Mutating a Minibinder at the Surface of an Ester Cyclase

The target is an ester cyclase from a Caldilineaceae bacterium, possibly a single domain of the protein.

Target sequence: MCCIELYWAAWHGHDAQALVSLYALDGVYQDPLTDKPLKGMAIGTHACTFWEALPDLRFALTETLRADGLIAVTWTLNGVCTGMWQGVPPSGRTICLPGATHFQIVQRRIRSVQSYFDVKTLLEQLDF

The starting design is a helical minibinder of 72 residues: SEIEEMMKGLSPAQRRFANRIAKVLVEQGNEEFVERMIRRFEEKAKRNPRIAKLLLLIAALMRERLEERRRQ

Predicted complex (target, then binder):
Amino acid sequence: MCCIELYWAAWHGHDAQALVSLYALDGVYQDPLTDKPLKGMAIGTHACTFWEALPDLRFALTETLRADGLIAVTWTLNGVCTGMWQGVPPSGRTICLPGATHFQIVQRRIRSVQSYFDVKTLLEQLDF
Amino acid sequence: SEIEEMMKGLSPAQRRFANRIAKVLVEQGNEEFVERMIRRFEEKAKRNPRIAKLLLLIAALMRERLEERRRQ
């Protein structure tokens, strides 16, 4: 099973340790909500904020493009916000957020993950 | 300051979240977009008392960043 398949399985399984274990030692994660690239267990802690807010979180993958160790995936993030999100009370709203993720894989480990999505759209779906 | 007073009613997590959202929205958009989002948050705060302080802090931080950008 390739590293990317395990990546989405870890997200859908809400398994922070499995998710973090896919990264190389210096591997980093970044998205529009991270202030700077995250390493190690900070990646897992960040994922936990999403799992808490969206207990039914699921990425519906639409397209995958591969070029050697570079992989781009487009997706829609789905879930119902029934939990707290970074101290913000649950909105009860349904999330359907389009986005994309770019991976760099080196020696079967993740060197970097960069996710892209529109923060304004996310906030509107959460009733901000 | 006004922003410091607004922060007193919010958790450290909420303060960090507000700073991050304000930064992202101001960096993503032109002046017209940023002003529109500020007005949206201020209007929402009138109708959503449970997160009103958070919305107003985001709006205030966005104003501060927009003013800083205008001076550059």
């Amino acid at each position: 099973m390739c590293c990317i398949e395990l990546y989405w399985a870890a997200w859908h399984g809400h398994d922070a340790q499995a998710l973090v274990s896919l990264y190389a030692l210096d591997g980093v994660y970044q998205d529009p909500l991270t202030d700077k690239p995250l390493k190690g267990m900070a990646i897992g802690t960040h994922a936990c904020t999403f799992w808490e807010a969206l207990p039914d979180l699921r990425f519906a993958l639409t397209e995958t493009l591969r070029a050697d160790g570079l992989i781009a995936v487009t997706w829609t993030l789905n879930g119902v916000c029934t939990g707290m999100w970074q101290g913000v009370p649950p909105s009860g709203r349904t999330i359907c957020l389009p986005g994309a993720t770019h991976f760099q894989i080196v020696q079967r480990r993740i060197r970097s993950v960069q996710s892209y999505f529109d923060v304004k759209t996310l906030l509107e779906q959460l009733d901000f | 300051s006004e922003i410091e007073e607004m922060m007193k009613g919010l958790s450290p997590a909420q303060r960090r979240f507000a700073n991050r959202i304000a930064k992202v929205l101001v960096e993503q958009g032109n002046e017209e977009f940023v002003e529109r989002m500020i007005r949206r948050f201020e209007e929402k705060a009138k109708r959503n008392p449970r997160i009103a302080k958070l919305l107003l802090l985001i709006a205030a931080l966005m104003r501060e960043r927009l003013e800083e950008r205008r001076r550059q």

The site on the target comprises a loop from Pro32 to Asp35, another from Trp85 to Ser91, and the partly helical stretch from Asp118 to the terminal Phe128. No binder described here has been made or assayed, so all structures and outcomes are computed. Each variant is built on, and compared with, the best design so far, called the incumbent.

In Q14D+I21V, the binder gives up Gln14, which hydrogen-bonds to the backbone of target Gly87, and Ile21, which rests against target Leu123. Predicted affinity falls sharply, and no reliable pose emerges. Both replacements are shorter and may fail to reach their partners, and aspartate also lacks glutamine's hydrogen-bond donor.

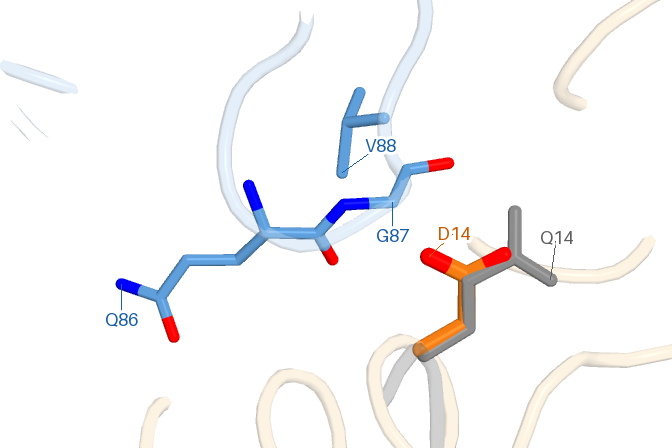
Q14D, laid onto the earlier pose, beside target Gln86, Gly87 and Val88, with the old side chain gray, the new one orange and target residues blue. The close-ups each come from a single predicted structure, whose polar contacts are dashed; the text goes by what most predictions agree on, which may be fewer bonds.

I3V+R20I+A52G changes two binder residues without steady contacts, along with Arg20, which hydrogen-bonds to the target's Pro32 backbone, lies against Leu33 and pairs with Asp35. The prediction is essentially unchanged. Ile20 keeps only Leu33, while binder Arg50 and Ile58 gain contacts at the target's C-terminal end. The arginine's polar bonds thus appear dispensable, at least in this combination.

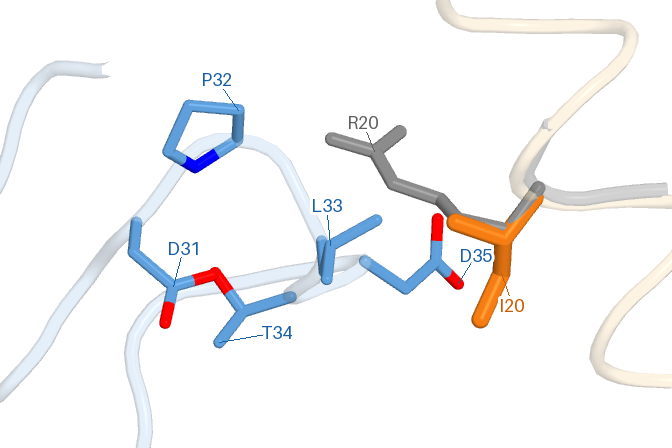
R20I beside the target loop from Asp31 to Asp35.

R20N+V24L+I58S replaces the same arginine together with Val24, which touches target Val119, and Ile58, which grazes target Phe128. This variant comes out far behind in the prediction, with no dependable placement. Leucine may crowd Val119, although the two polar substitutions could also cost hydrophobic contact.

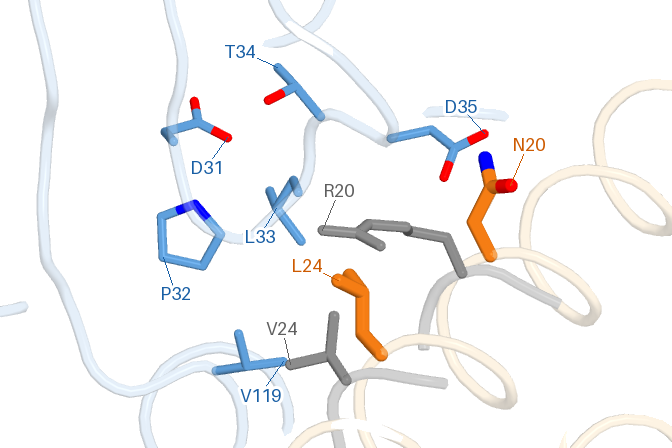
R20N and V24L with target Asp31 to Asp35 and Val119.

Binder Phe17 nestles among target Trp85, Gln86, Val88 and Phe128, while Leu54 meets Val88 and Leu55 meets Phe128. F17H+L54Y+L55V alters all three and is predicted to bind much worse. The model cannot settle on a complex, plausibly because histidine is too small and polar for this largely hydrophobic patch, though the leucine mutations may share responsibility.

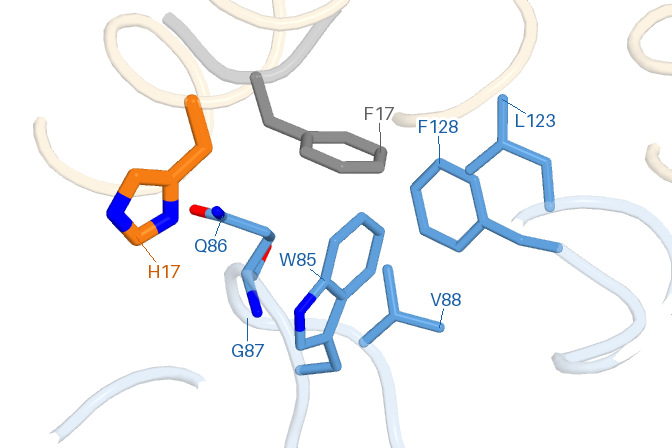
F17H among target Trp85 to Val88, Leu123 and Phe128.

R20E+L25I reverses the binder's charge opposite target Asp35 and reshapes Leu25, which lies along target Lys120. Predicted affinity drops steeply, and the binding mode becomes uncertain. Repulsion between Glu20 and Asp35 is a likely contributor.

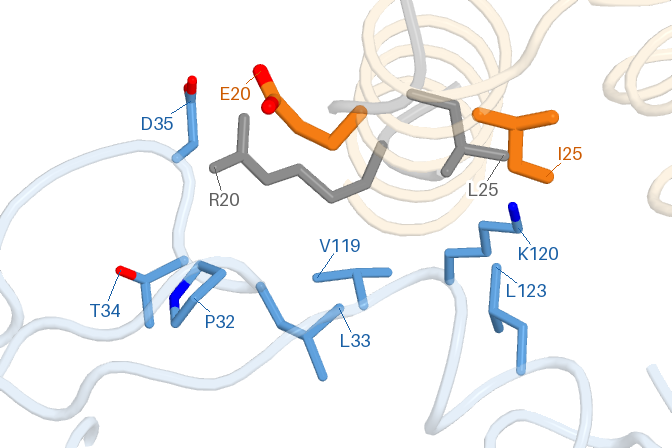
R20E and L25I facing target Pro32 to Asp35, Val119, Lys120 and Leu123.

The same binder residues, partners of target Asp35 and Lys120, change in R20Y+L25Q. It finishes well behind in the prediction and yields no trustworthy pose. A rigid ring may suit the loop poorly, or glutamine may weaken packing against the lysine's hydrocarbon stem.

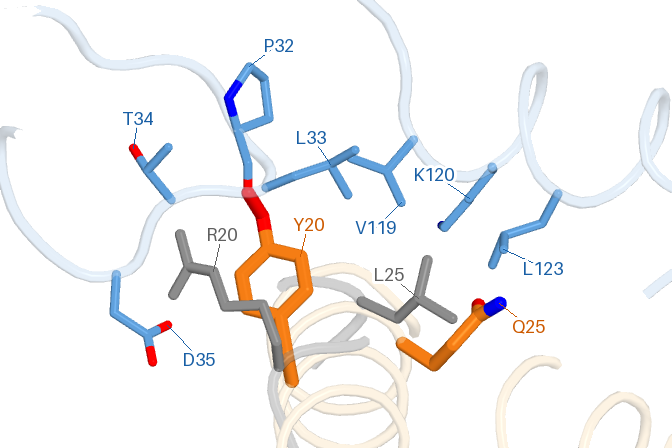
R20Y and L25Q facing target Pro32 to Asp35, Val119, Lys120 and Leu123.

F17A+R20Y+L54M removes the binder ring beside target Trp85, the arginine at Asp35 and the leucine on Val88. Predicted binding is far weaker. Ala17 retains only Gln86, Tyr20 merely brushes Leu33 and Asp35, and Met54 still meets Val88. Binder Ile21 now reaches Trp85, but this and other new contacts probably cannot make up for the missing ring.

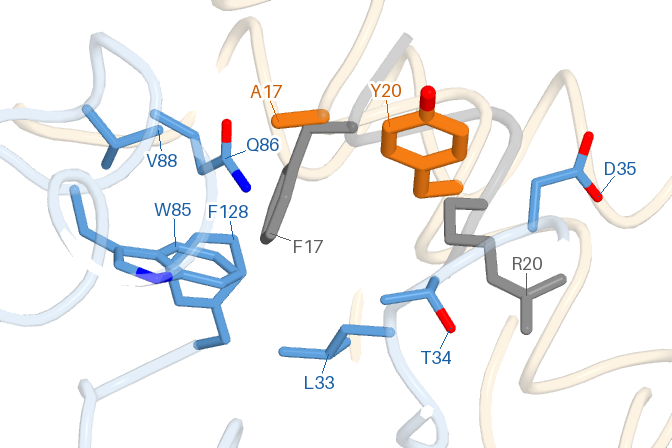
F17A and R20Y with target Leu33 to Asp35, Trp85, Gln86, Val88 and Phe128.

With R20M+M37F, the binder exchanges its arginine at the Asp35 loop and a methionine that rests on target Lys120. The variant is predicted to bind worse. Met20 touches only Leu33, and Phe37 stays on Lys120. Since Ile20 loses the same contacts without evident cost, the ring at position 37 is a reasonable suspect.

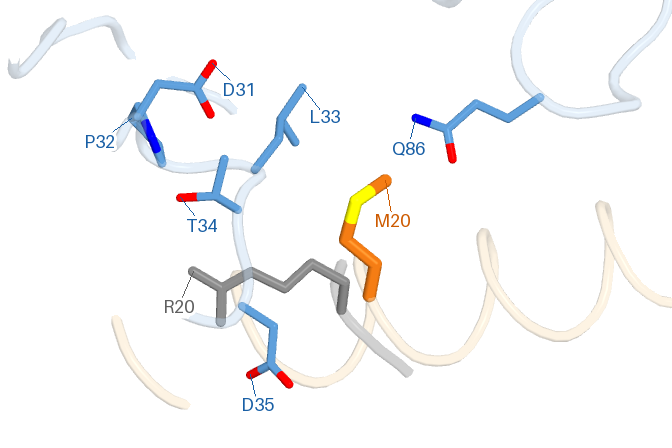
R20M beside target Asp31 to Asp35 and Gln86.

R20E+F33Y+F41W combines the charge reversal near target Asp35 with larger rings at binder Phe33, which contacts Lys120, and Phe41, which contacts Phe128. Predicted affinity falls a long way, leaving no credible pose. Charge repulsion again offers an explanation, perhaps compounded by crowding.

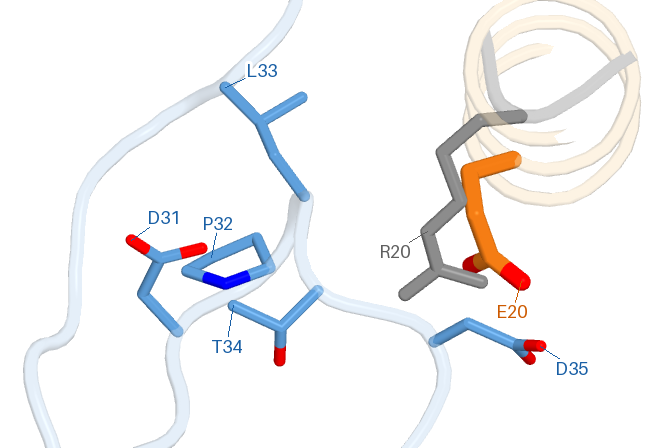
R20E beside target Asp31 to Asp35.

In A13Q+E43R+L55R, binder Ala13 starts out just grazing target Gln86, Glu43 has no steady partner, and Leu55 lies on Phe128. The variant comes out ahead in the prediction and becomes the incumbent. Gln13 packs against Gln86 and Gly87 and hydrogen-bonds to the latter's backbone. Arg55 preserves the Phe128 contact while adding a salt bridge and a backbone hydrogen bond to Asp127, whose backbone binder Arg50 now also engages. Arginine likely suits this spot because its stem can cover the ring while its tip reaches the acid, although no mutation is tested alone. Arg43 makes no steady contact.

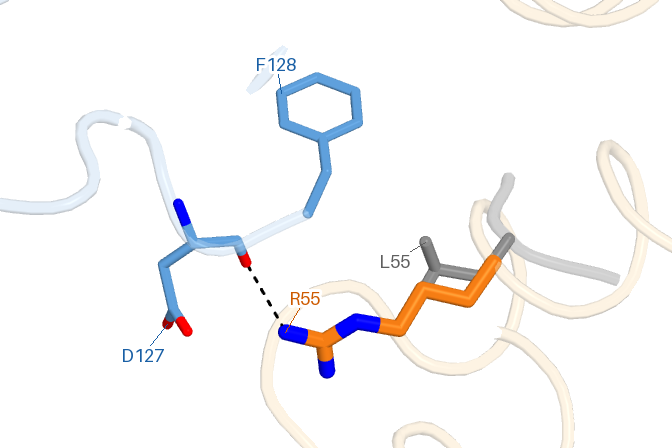
L55R with target Asp127 and Phe128.

Q14I+V24L+R50F changes the binder's contacts with target Gly87 and Val119, and replaces Arg50, which pairs with Asp127 and bonds to the backbones of Pro89, Leu126 and Asp127. It is predicted to bind far worse, and its position on the target is unresolved. Neither isoleucine nor phenylalanine can supply the lost side-chain hydrogen bonds, and Leu24 may again be too large.

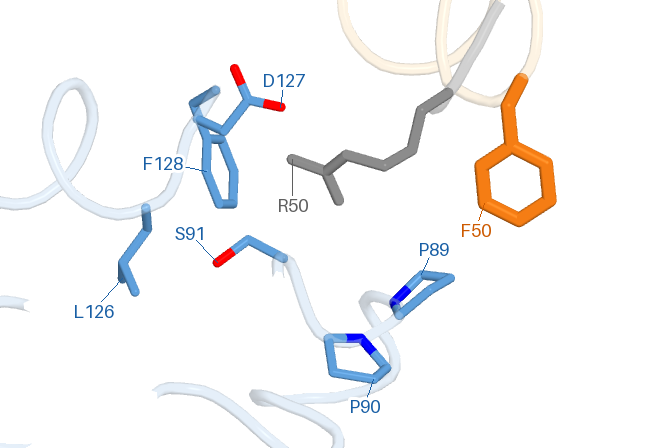
R50F, laid onto the earlier pose, with target Pro89 to Ser91 and Leu126 to Phe128.

V24A+E27A+R40H trims binder Val24 at target Val119, removes the unpartnered Glu27, and replaces Arg40, which pairs with target Glu124. Predicted affinity rises, making this the new incumbent. Ala24 still touches Val119, His40 bonds to the Phe128 backbone, and binder Leu25 gains Val119 and Lys120 as Ile21 gains Phe128. The salt bridges of Arg40 and Arg55 disappear. A smaller residue 24 may let the helix sit closer, which would fit both leucine results.

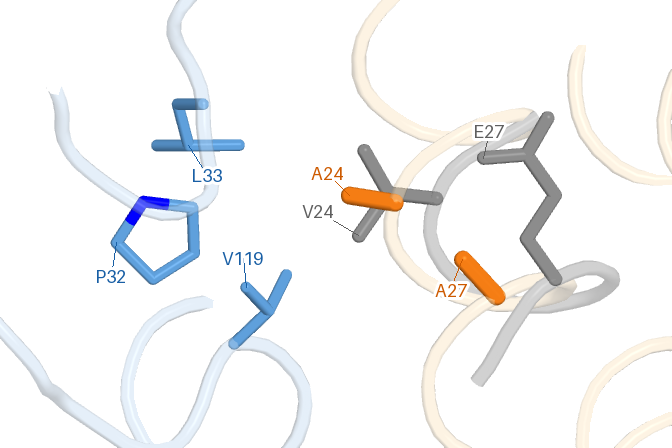
V24A and E27A near target Pro32, Leu33 and Val119.

K23H+M37E+F41Y revisits the binder's salt bridge to target Asp35 and its packing on Lys120 and Phe128. The prediction comes out level, and the incumbent stays. His23 hydrogen-bonds to Asp35, Glu37 pairs with Lys120, and Tyr41 bonds to the Phe128 backbone. Losses elsewhere, including the bridge from binder Lys44 to Asp127, may offset these gains.

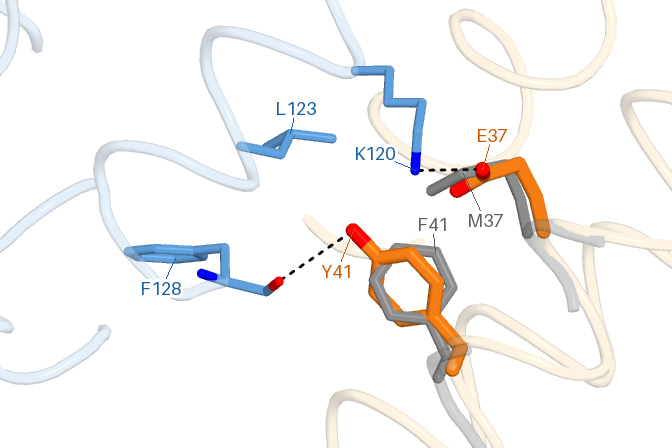
F41Y and M37E with target Lys120, Leu123 and Phe128.

Both binder glutamines that hydrogen-bond to the target's Gly87 backbone are replaced in Q13L+Q14Y. Predicted binding weakens greatly. Leu13 lies against Gln86 and Gly87, and Tyr14 against Gly87 and Val88, but neither bond survives. Packing alone seems a poor substitute here, consistent with the other replacements of Gln14.

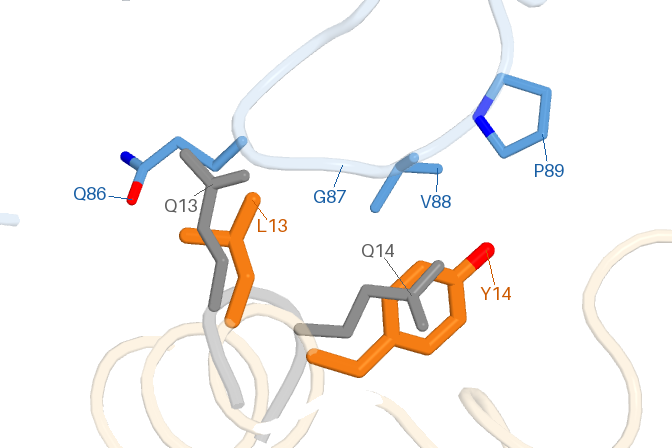
Q14Y and Q13L along target Gln86 to Pro89.

I21V+M37W shortens binder Ile21, now touching target Leu123 and Phe128, and enlarges Met37 at Lys120. The pair comes out behind in the prediction. Val21 loses Phe128 and scarcely reaches Leu123, while Trp37 spreads over Lys120 and Glu124. Lost hydrophobic packing is a likely cause, though a ring at position 37 again accompanies a decline.

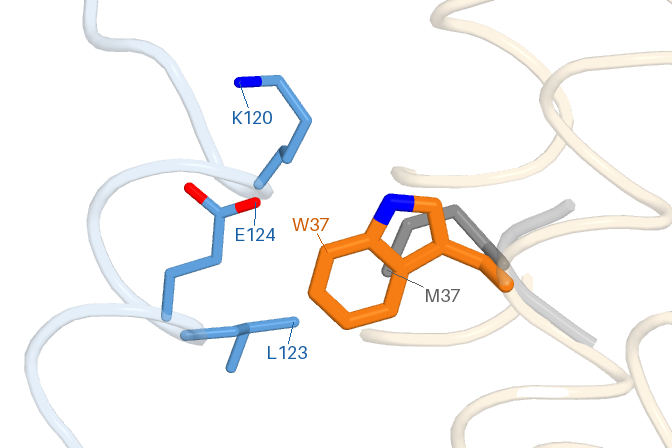
M37W with target Lys120, Leu123 and Glu124.

A18M+R63K alters two binder residues that have no steady contact with the target. The variant is predicted to bind better and takes over as incumbent. Met18 only skims target Val88, and Lys63 remains unengaged. Binder Lys44 and Arg50 gain backbone hydrogen bonds to Phe128 and Leu126, respectively, while Gln13 loses its bond to Gly87 and Phe17 leaves Phe128. These contacts do not clearly explain the gain.

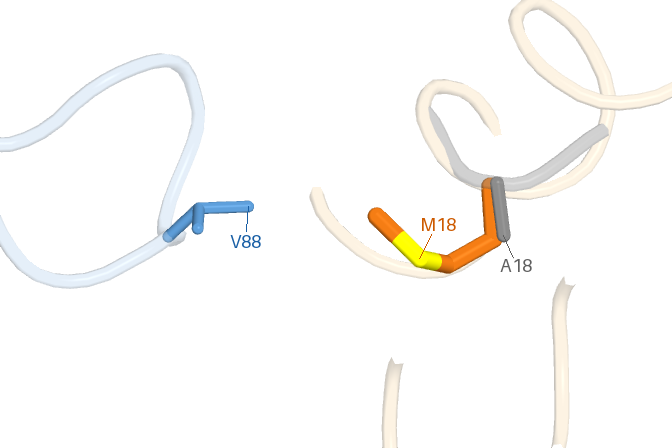
A18M beside target Val88.

The best design overall carries A13Q+A18M+V24A+E27A+R40H+E43R+L55R+R63K. It has a confidently modelled interface and is predicted to bind far better than the start.

Final sequence: SEIEEMMKGLSPQQRRFMNRIAKALVAQGNEEFVERMIRHFERKAKRNPRIAKLRLLIAALMKERLEERRRQ

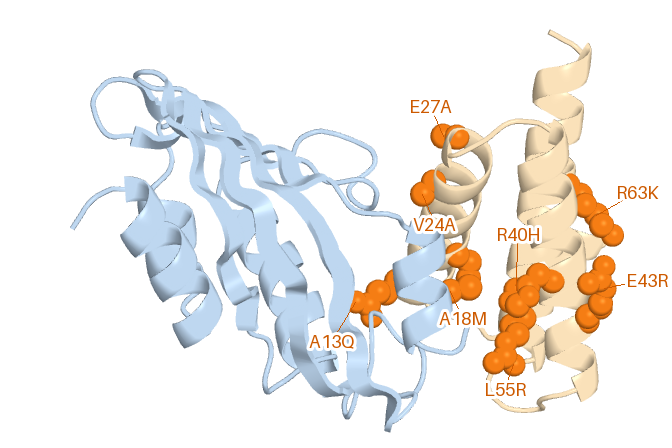
The final complex, with the target pale blue, the binder pale orange and side chains that differ from the start as orange spheres.

For this target, the predictions favor a hydrophobic center bordered by polar anchors, though each preference is inferred from mutations made in combination. At the center, binder Phe17 covers target Trp85 and Val88, Ile21 reaches Leu123 and Phe128, and Leu25 lies across Val119 and Lys120, with a small residue beside it at position 24. At the edges, Gln14 bonds to the Gly87 backbone, while Lys44, Arg50 and Arg55 offer long, positive side chains to Asp127 and the nearby backbone. Position 20 tolerates arginine or isoleucine, and positions 23, 37 and 41 accept some polar exchanges. The predictions disfavor shrinking residue 17 or 21, leucine at 24, glutamate or tyrosine at 20, aromatic rings at 37, and giving up the hydrogen-bond donors at 14 and 50.